The residue to look at first on this target is a tryptophan on the RING domain, because the middle of the binder's second helix sits right against it. The target is a RING-type domain-containing protein from Paramecium, and the binder is a 93-residue minibinder. Both the complexes and the binding outcomes below are computer predictions, and nothing here was measured.

Target sequence: MIQIVEDRSEGQQSEQFGIDEAISRRWDEVANQLRQEIQELQLQLWQYDVEKIFQKDHGVPKQYLQKLKKMKMGKSNRLCSICCNQFQKDELIIQLPCKHIYHKSCVEIWLQSSTKCPNCRSDVLEHLREQEK
Starting binder: SNINLERPIKAVRMILKKKGKKFSKKDLEEIKDAINLAFASPKIREAMLKVAEDDPELKKLLKEAFKKMDKVPPEEKGEFIKKIVKAIVKLNQ

Here is the predicted structure of the unmutated complex.
Amino acid sequence: MIQIVEDRSEGQQSEQFGIDEAISRRWDEVANQLRQEIQELQLQLWQYDVEKIFQKDHGVPKQYLQKLKKMKMGKSNRLCSICCNQFQKDELIIQLPCKHIYHKSCVEIWLQSSTKCPNCRSDVLEHLREQEK
Amino acid sequence: SNINLERPIKAVRMILKKKGKKFSKKDLEEIKDAINLAFASPKIREAMLKVAEDDPELKKLLKEAFKKMDKVPPEEKGEFIKKIVKAIVKLNQ
Repeated sequence: MIQIVEDRSEGQQSEQFGIDEAISRRWDEVANQLRQEIQELQLQLWQYDVEKIFQKDHGVPKQYLQKLKKMKMGKSNRLCSICCNQFQKDELIIQLPCKHIYHKSCVEIWLQSSTKCPNCRSDVLEHLREQEK
Repeated sequence: SNINLERPIKAVRMILKKKGKKFSKKDLEEIKDAINLAFASPKIREAMLKVAEDDPELKKLLKEAFKKMDKVPPEEKGEFIKKIVKAIVKLNQ
């Protein structure tokens, strides 16, 4: 009885194909993991930049907000640059130390998370602290 | 000098243009300021959403953030804005 060796040839090709496929799959897994790690490192660096810009800007403390100059608006065609609405006569407005003006409610909201004038970025808290000296 | 809708609109357009690119610190400051303006103004929220229309993921992020803004206590506002900026940075990656 002669056993045909053709199956052994096909088995060797099938086994070699399976090994090549396994190696390719492994390299794809390594490449995907490296890509994912690079993306995570890039995200960490970008998130660090976000943390840094928020370290300096905690807003104006409530005690200093109370010291801002308040007034009622006269006749005006001017706009509040925070809400983009025109000032109406007799509305409550606040003038910052840099002389820019806003609706009282608008700028109080803005200054909860920024110490800067919305227009010129002058530091409101720093100016108010200098006035105490 | 007058700040109008231009600043928040420019901030959203900059986010759209910089898909896959790093935001500079100045870029991050402009995003932060735009979100801070949105706290005070429904007009600004609406304008930002309209500009974000070309990026459904960004529009969804902003829309969900704006829904919560009126419920954020003043003492938590800074952390809320920081979370939004971080989410925008993550989305842009």

That tryptophan is W110. In the starting model, the binder's N36, L37 and D33 pack on it. Nearby, the binder's R7 and S41 hydrogen-bond to the target's loops. Further along, the target offers a long helix with greasy residues (W46, V50, I53, F54) and acids (D49, E51), followed by D57. The binder's L28, I81, V85 and V89 cover the greasy part, while K22, K32, K82 and K86 pair with the acids. Each design below changed the parent sequence, meaning the best one so far.

The first design carried I3L/A40Q, in helices 1 and 2. Predicted binding was essentially unchanged, so the parent sequence stayed. A40 had only grazed the target's I82 and C83. Q40 packed on I82 and I109 and hydrogen-bonded to the backbone of C106, but the binder's L5 and S41 lost contacts with C84 and C83, which may have cancelled the gain.

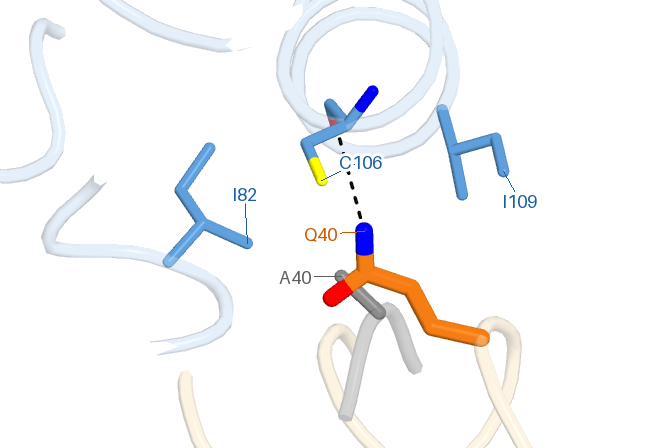
A40Q beside the target's I82, C106 and I109, with the old side chain in gray, the new one in orange and target residues in blue. Dashes in these pictures mark polar contacts in a single prediction; the description keeps to bonds found in a majority of the models.

Next came N4P, near the start of helix 1. On its own it was predicted to be harmless but no help, and it was not kept. N4 had made only slight contact with the target's C84, whereas P4 packed on L79, S81 and C84. Proline's small greasy ring probably suits this surface, though the extra contact brought no predicted gain.

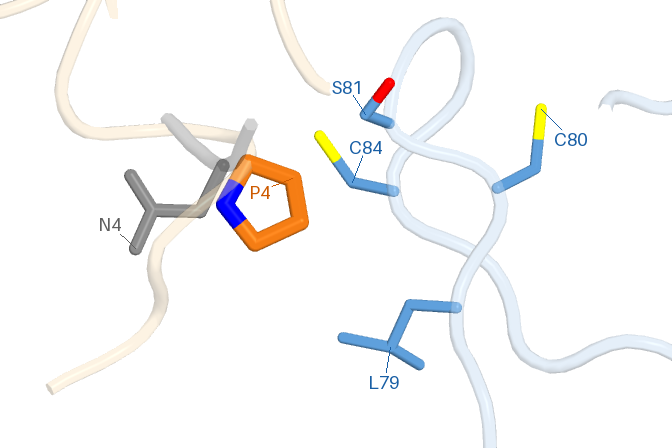
N4P beside the target's L79, C80, S81 and C84.

N2F, in the loop before helix 1, also left predicted binding about where it was, and the parent sequence stayed. N2 had been close to L79 without really engaging it, and F2 found no lasting contact at all. A large aromatic ring probably gains little where it has nothing to rest on.

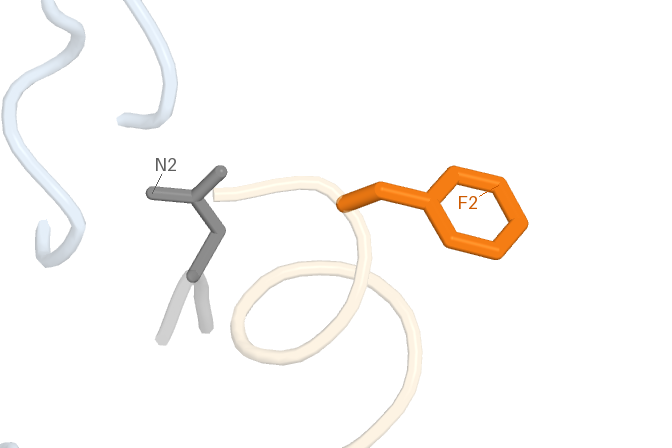
N2F, with the old binder laid onto the new pose; no target residue is close enough to be drawn.

K77L, in helix 5, was predicted to bind about as well as the parent sequence, which was retained. K77 had hydrogen-bonded to the backbone of the target's I109; L77 could not, and only grazed that residue. N36 also lost its hydrogen bond to the backbone of W110, while the binder's F39 began packing on I109. That new greasy contact may have made up for the lost polar ones.

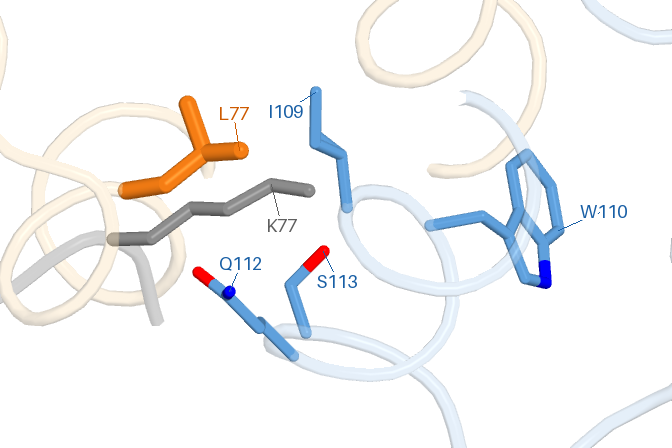
K77L beside the target's I109, W110, Q112 and S113.

K32G, in helix 2, removed a whole side chain, yet the modelled interface came out roughly level and the mutation was not carried forward. K32 had packed on the target's F54 and formed a salt bridge with D57, and G32 kept almost none of that. E30 lost its salt bridge with R121 too. New contacts from K77 to Q112 and from Q93 to W46 may have compensated, but the contacts don't really explain so mild a result.

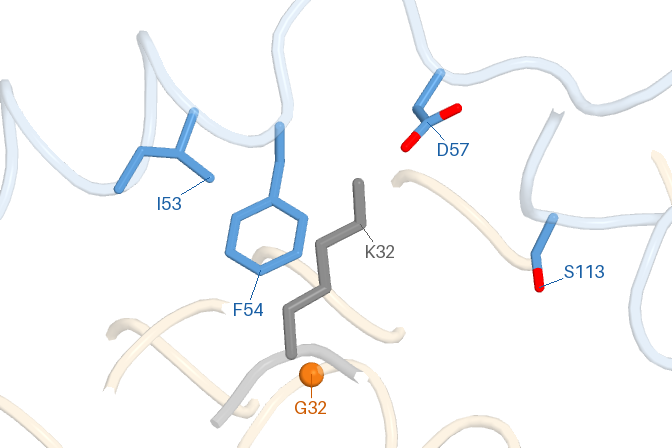
K32G beside the target's I53, F54, D57 and S113.

D33E, one position along the same helix, was another change with no real effect on predicted binding, so the parent sequence stood. Both side chains packed on the target's W110 and formed a salt bridge with R121. Keeping the negative charge is the likely reason so little changed.

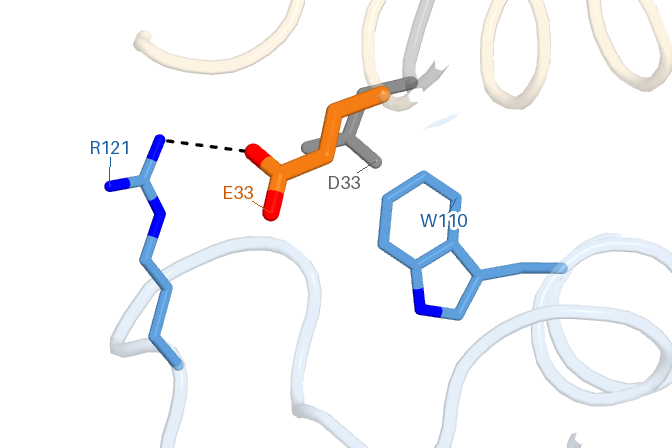
D33E beside the target's W110 and R121.

N4S went back to the start of helix 1. Predicted binding was again unchanged, and the serine was dropped. It packed on the target's S81 instead of grazing C84. One small polar residue replaced another, so a small effect is unsurprising.

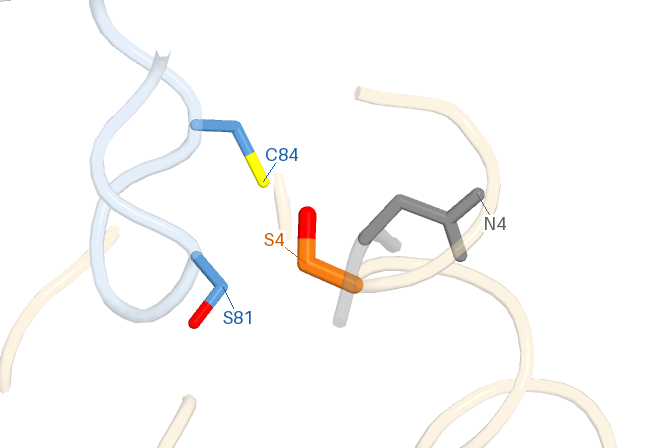
N4S beside the target's S81 and C84.

N4W/A40L put greasy bulk at two positions. The pair was predicted to be neither helpful nor harmful, and it was not kept. W4 packed on the target's S81, C84 and N119 and hydrogen-bonded to the backbone of S81, while L40 packed on I82, I109 and W110. However, L5 lost C84 and L37 lost I82, so the bulk may have partly displaced contacts that were already there.

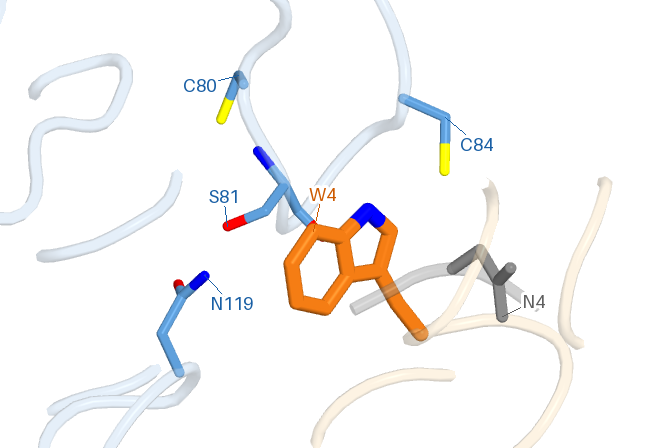
N4W beside the target's C80, S81, C84 and N119.

N4P/E53D combined the earlier proline with a change in helix 3. This design was predicted to bind better and became the new parent sequence. P4 packed on L79, S81 and C84 as before, and Q93 gained packing on W46. Position 53 touched the target neither before nor after. N4P alone had not helped, so either E53D or the combination mattered, but E53D was never tried alone and the contacts don't settle it.

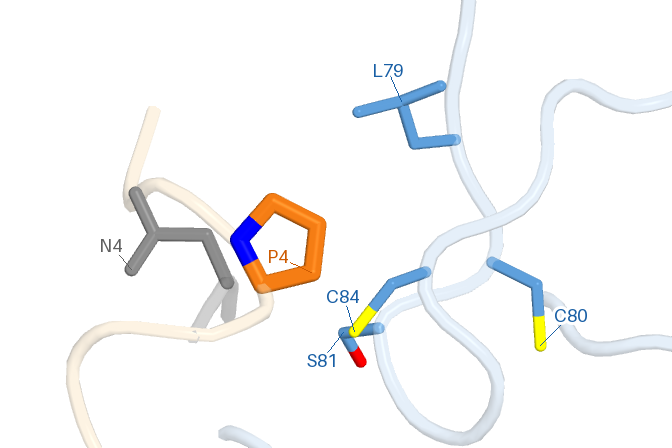
N4P beside the target's L79, C80, S81 and C84.

P73K changed a loop residue that lies away from the target. The modelled interface improved, and the lysine was carried forward. Neither P73 nor K73 had a lasting contact with the target. The nearby changes don't account for the gain either: the binder's K25 and E29 lost packing on I53, and K25 ended up near the target's K52, which has the same charge. Any benefit was probably indirect, perhaps through the binder's own fold.

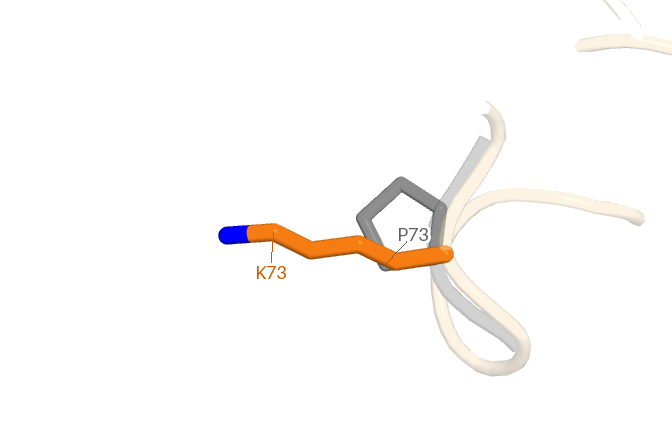
P73K; no target residue is close enough to be drawn.

K32R swapped one positive residue for another, and this design was a poorer predicted binder, so the parent sequence stayed. R32 kept the packing on the target's I53 and F54 and the salt bridge with D57, and even added a hydrogen bond to the backbone of I53. Meanwhile D33 lost its salt bridge with R121, and S41 moved its hydrogen bond from the backbone of C83 to that of I82. The bulkier arginine may have disturbed its neighbors.

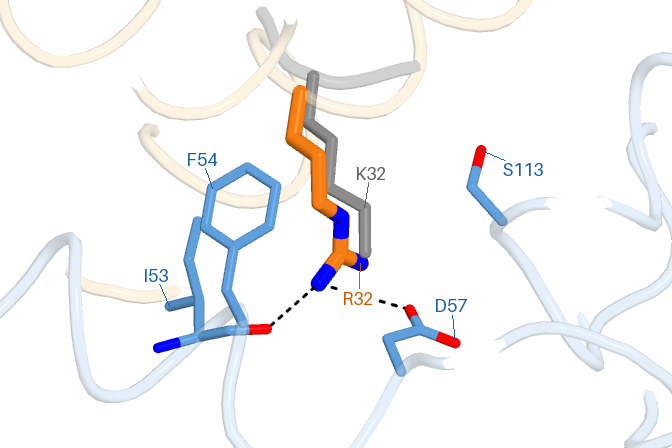
K32R beside the target's I53, F54, D57 and S113.

A40E/V85R placed charges at two largely greasy spots, in helices 2 and 5. Predicted binding was reduced drastically, with no reliable bound arrangement in the model, and the design was rejected. V85 had packed on the target's V50 and F54, and A40 had sat close to I82, C83 and I109. Charged side chains are costly to bury against greasy ones, which may be the reason, but the two mutations were not separated.

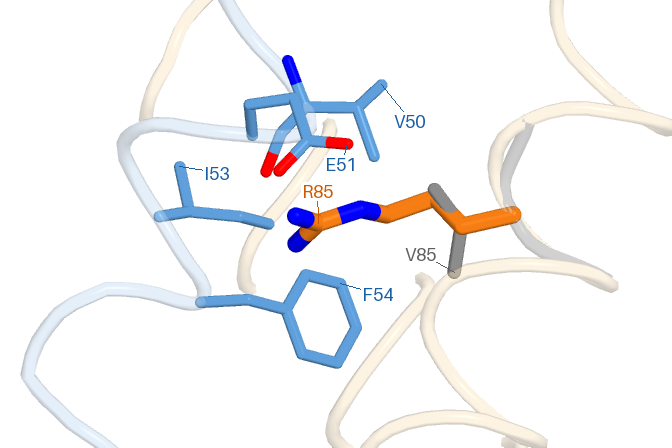
V85R laid onto the earlier design's pose, beside the target's V50, E51, I53 and F54.

L28I/E30W changed two positions in helix 2. The result was close to a tie with the parent sequence, which remained in place. I28 still packed on the target's V50 and I53 but lost D49, and W30 gave up the salt bridge with R121. Isoleucine is as greasy as leucine, which may explain why that side held. R7's new hydrogen bond to the backbone of N119 may have helped offset the rest.

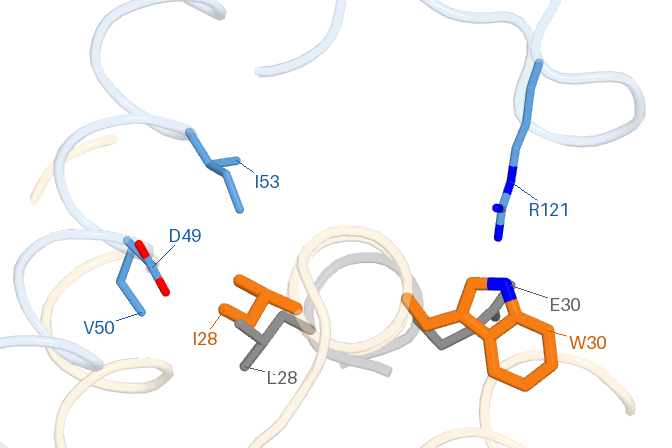
L28I/E30W beside the target's D49, V50, I53 and R121.

K21R, in the loop before helix 2, was predicted to be harmless, and the parent sequence was kept. Both side chains only skirted the target's W46. With the charge preserved and so little contact at stake, a small effect makes sense.

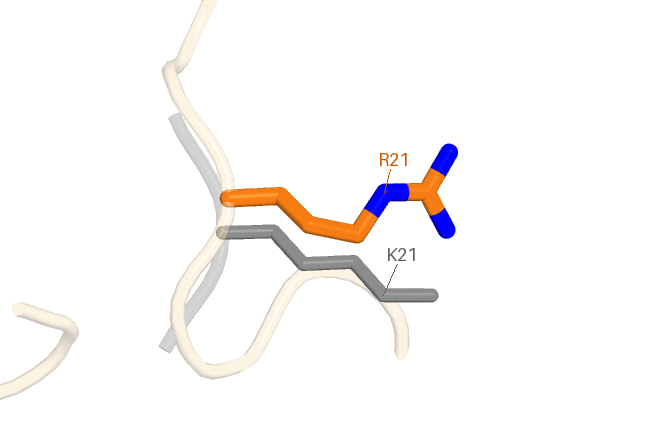
K21R; no target residue is close enough to be drawn.

P8A sits in helix 1, and neither side chain had a lasting contact with the target. Even so, predicted binding improved by a wide margin, and this design became the parent sequence. The start of the binder resettled: N2 packed on the target's S81 and hydrogen-bonded to its backbone, and I3 packed on N119, while P4 lost L79 and C84 and L5 lost C84. Proline is rigid and alanine suits helices, so the swap may have let this end settle better. The contacts alone don't explain so large a gain.

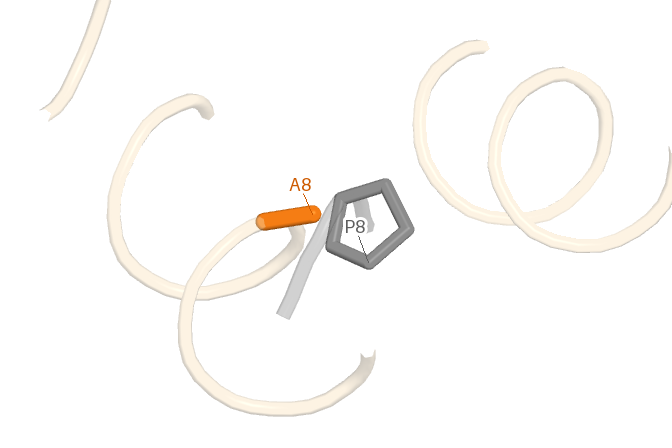
P8A; no target residue is close enough to be drawn.

R7Y/K77R changed helices 1 and 5 together, and the modelled interface deteriorated, so neither mutation was kept. R7 had hydrogen-bonded to the backbones of the target's P118 and N119; Y7 kept only the packing on R121. R77 still hydrogen-bonded to Q112 but lost its bond to the backbone of I109. Losing R7's polar contacts may have hurt, but the pair was never split.

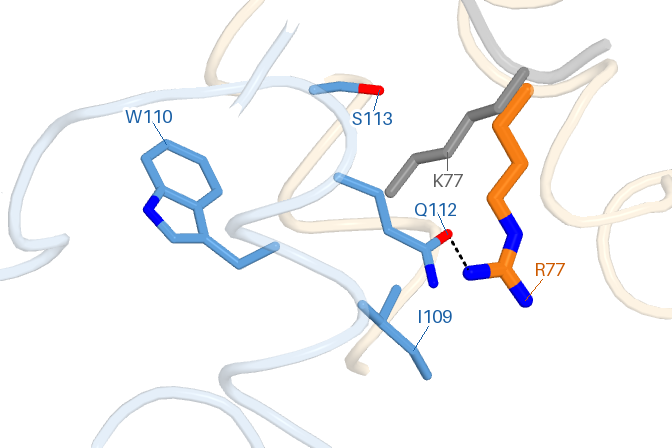
K77R beside the target's I109, W110, Q112 and S113.

The overall best was therefore the P8A design, which carries N4P/E53D, P73K and P8A and is predicted to bind far better than the start.

Final binder: SNIPLERAIKAVRMILKKKGKKFSKKDLEEIKDAINLAFASPKIREAMLKVADDDPELKKLLKEAFKKMDKVKPEEKGEFIKKIVKAIVKLNQ

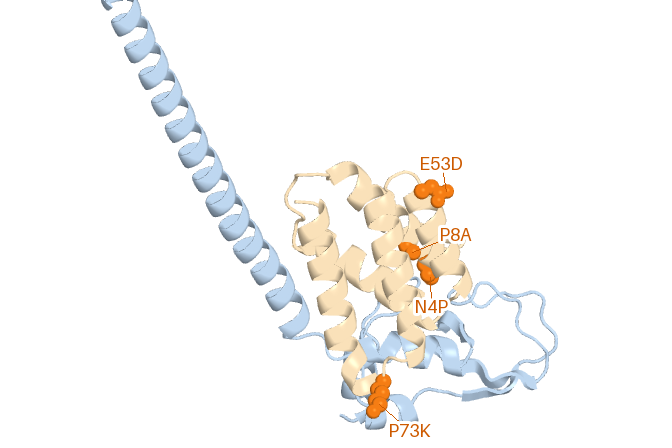
The whole final complex, with the target in pale blue, the binder in pale orange and the side chains that differ from the start as orange spheres.

As for what this target wants, the predictions favor a greasy stripe (L28, I81, V85, V89) against W46, V50, I53 and F54, flanked by lysines (K22, K82, K86) facing D49 and E51. At W110, they favor keeping N36 and L37, with a short acid at position 33, where D and E did equally well. Lysine is the safer choice at 32: glycine was tolerated, but arginine did worse. R7 looks worth keeping for its bonds to the P118 and N119 loop, although its only replacement was tested alongside K77R. Position 77 tolerated leucine in an earlier parent sequence.

Position 4 is forgiving, since proline, serine and tryptophan brought no clear change by themselves or, for tryptophan, paired with A40L. Position 40 accepted glutamine and leucine, each in a pair. What to avoid is charge at 40 and 85 together, where the predicted complex fell apart. Finally, don't look only at the interface: the largest predicted gain came from replacing a helix proline that never touched the target.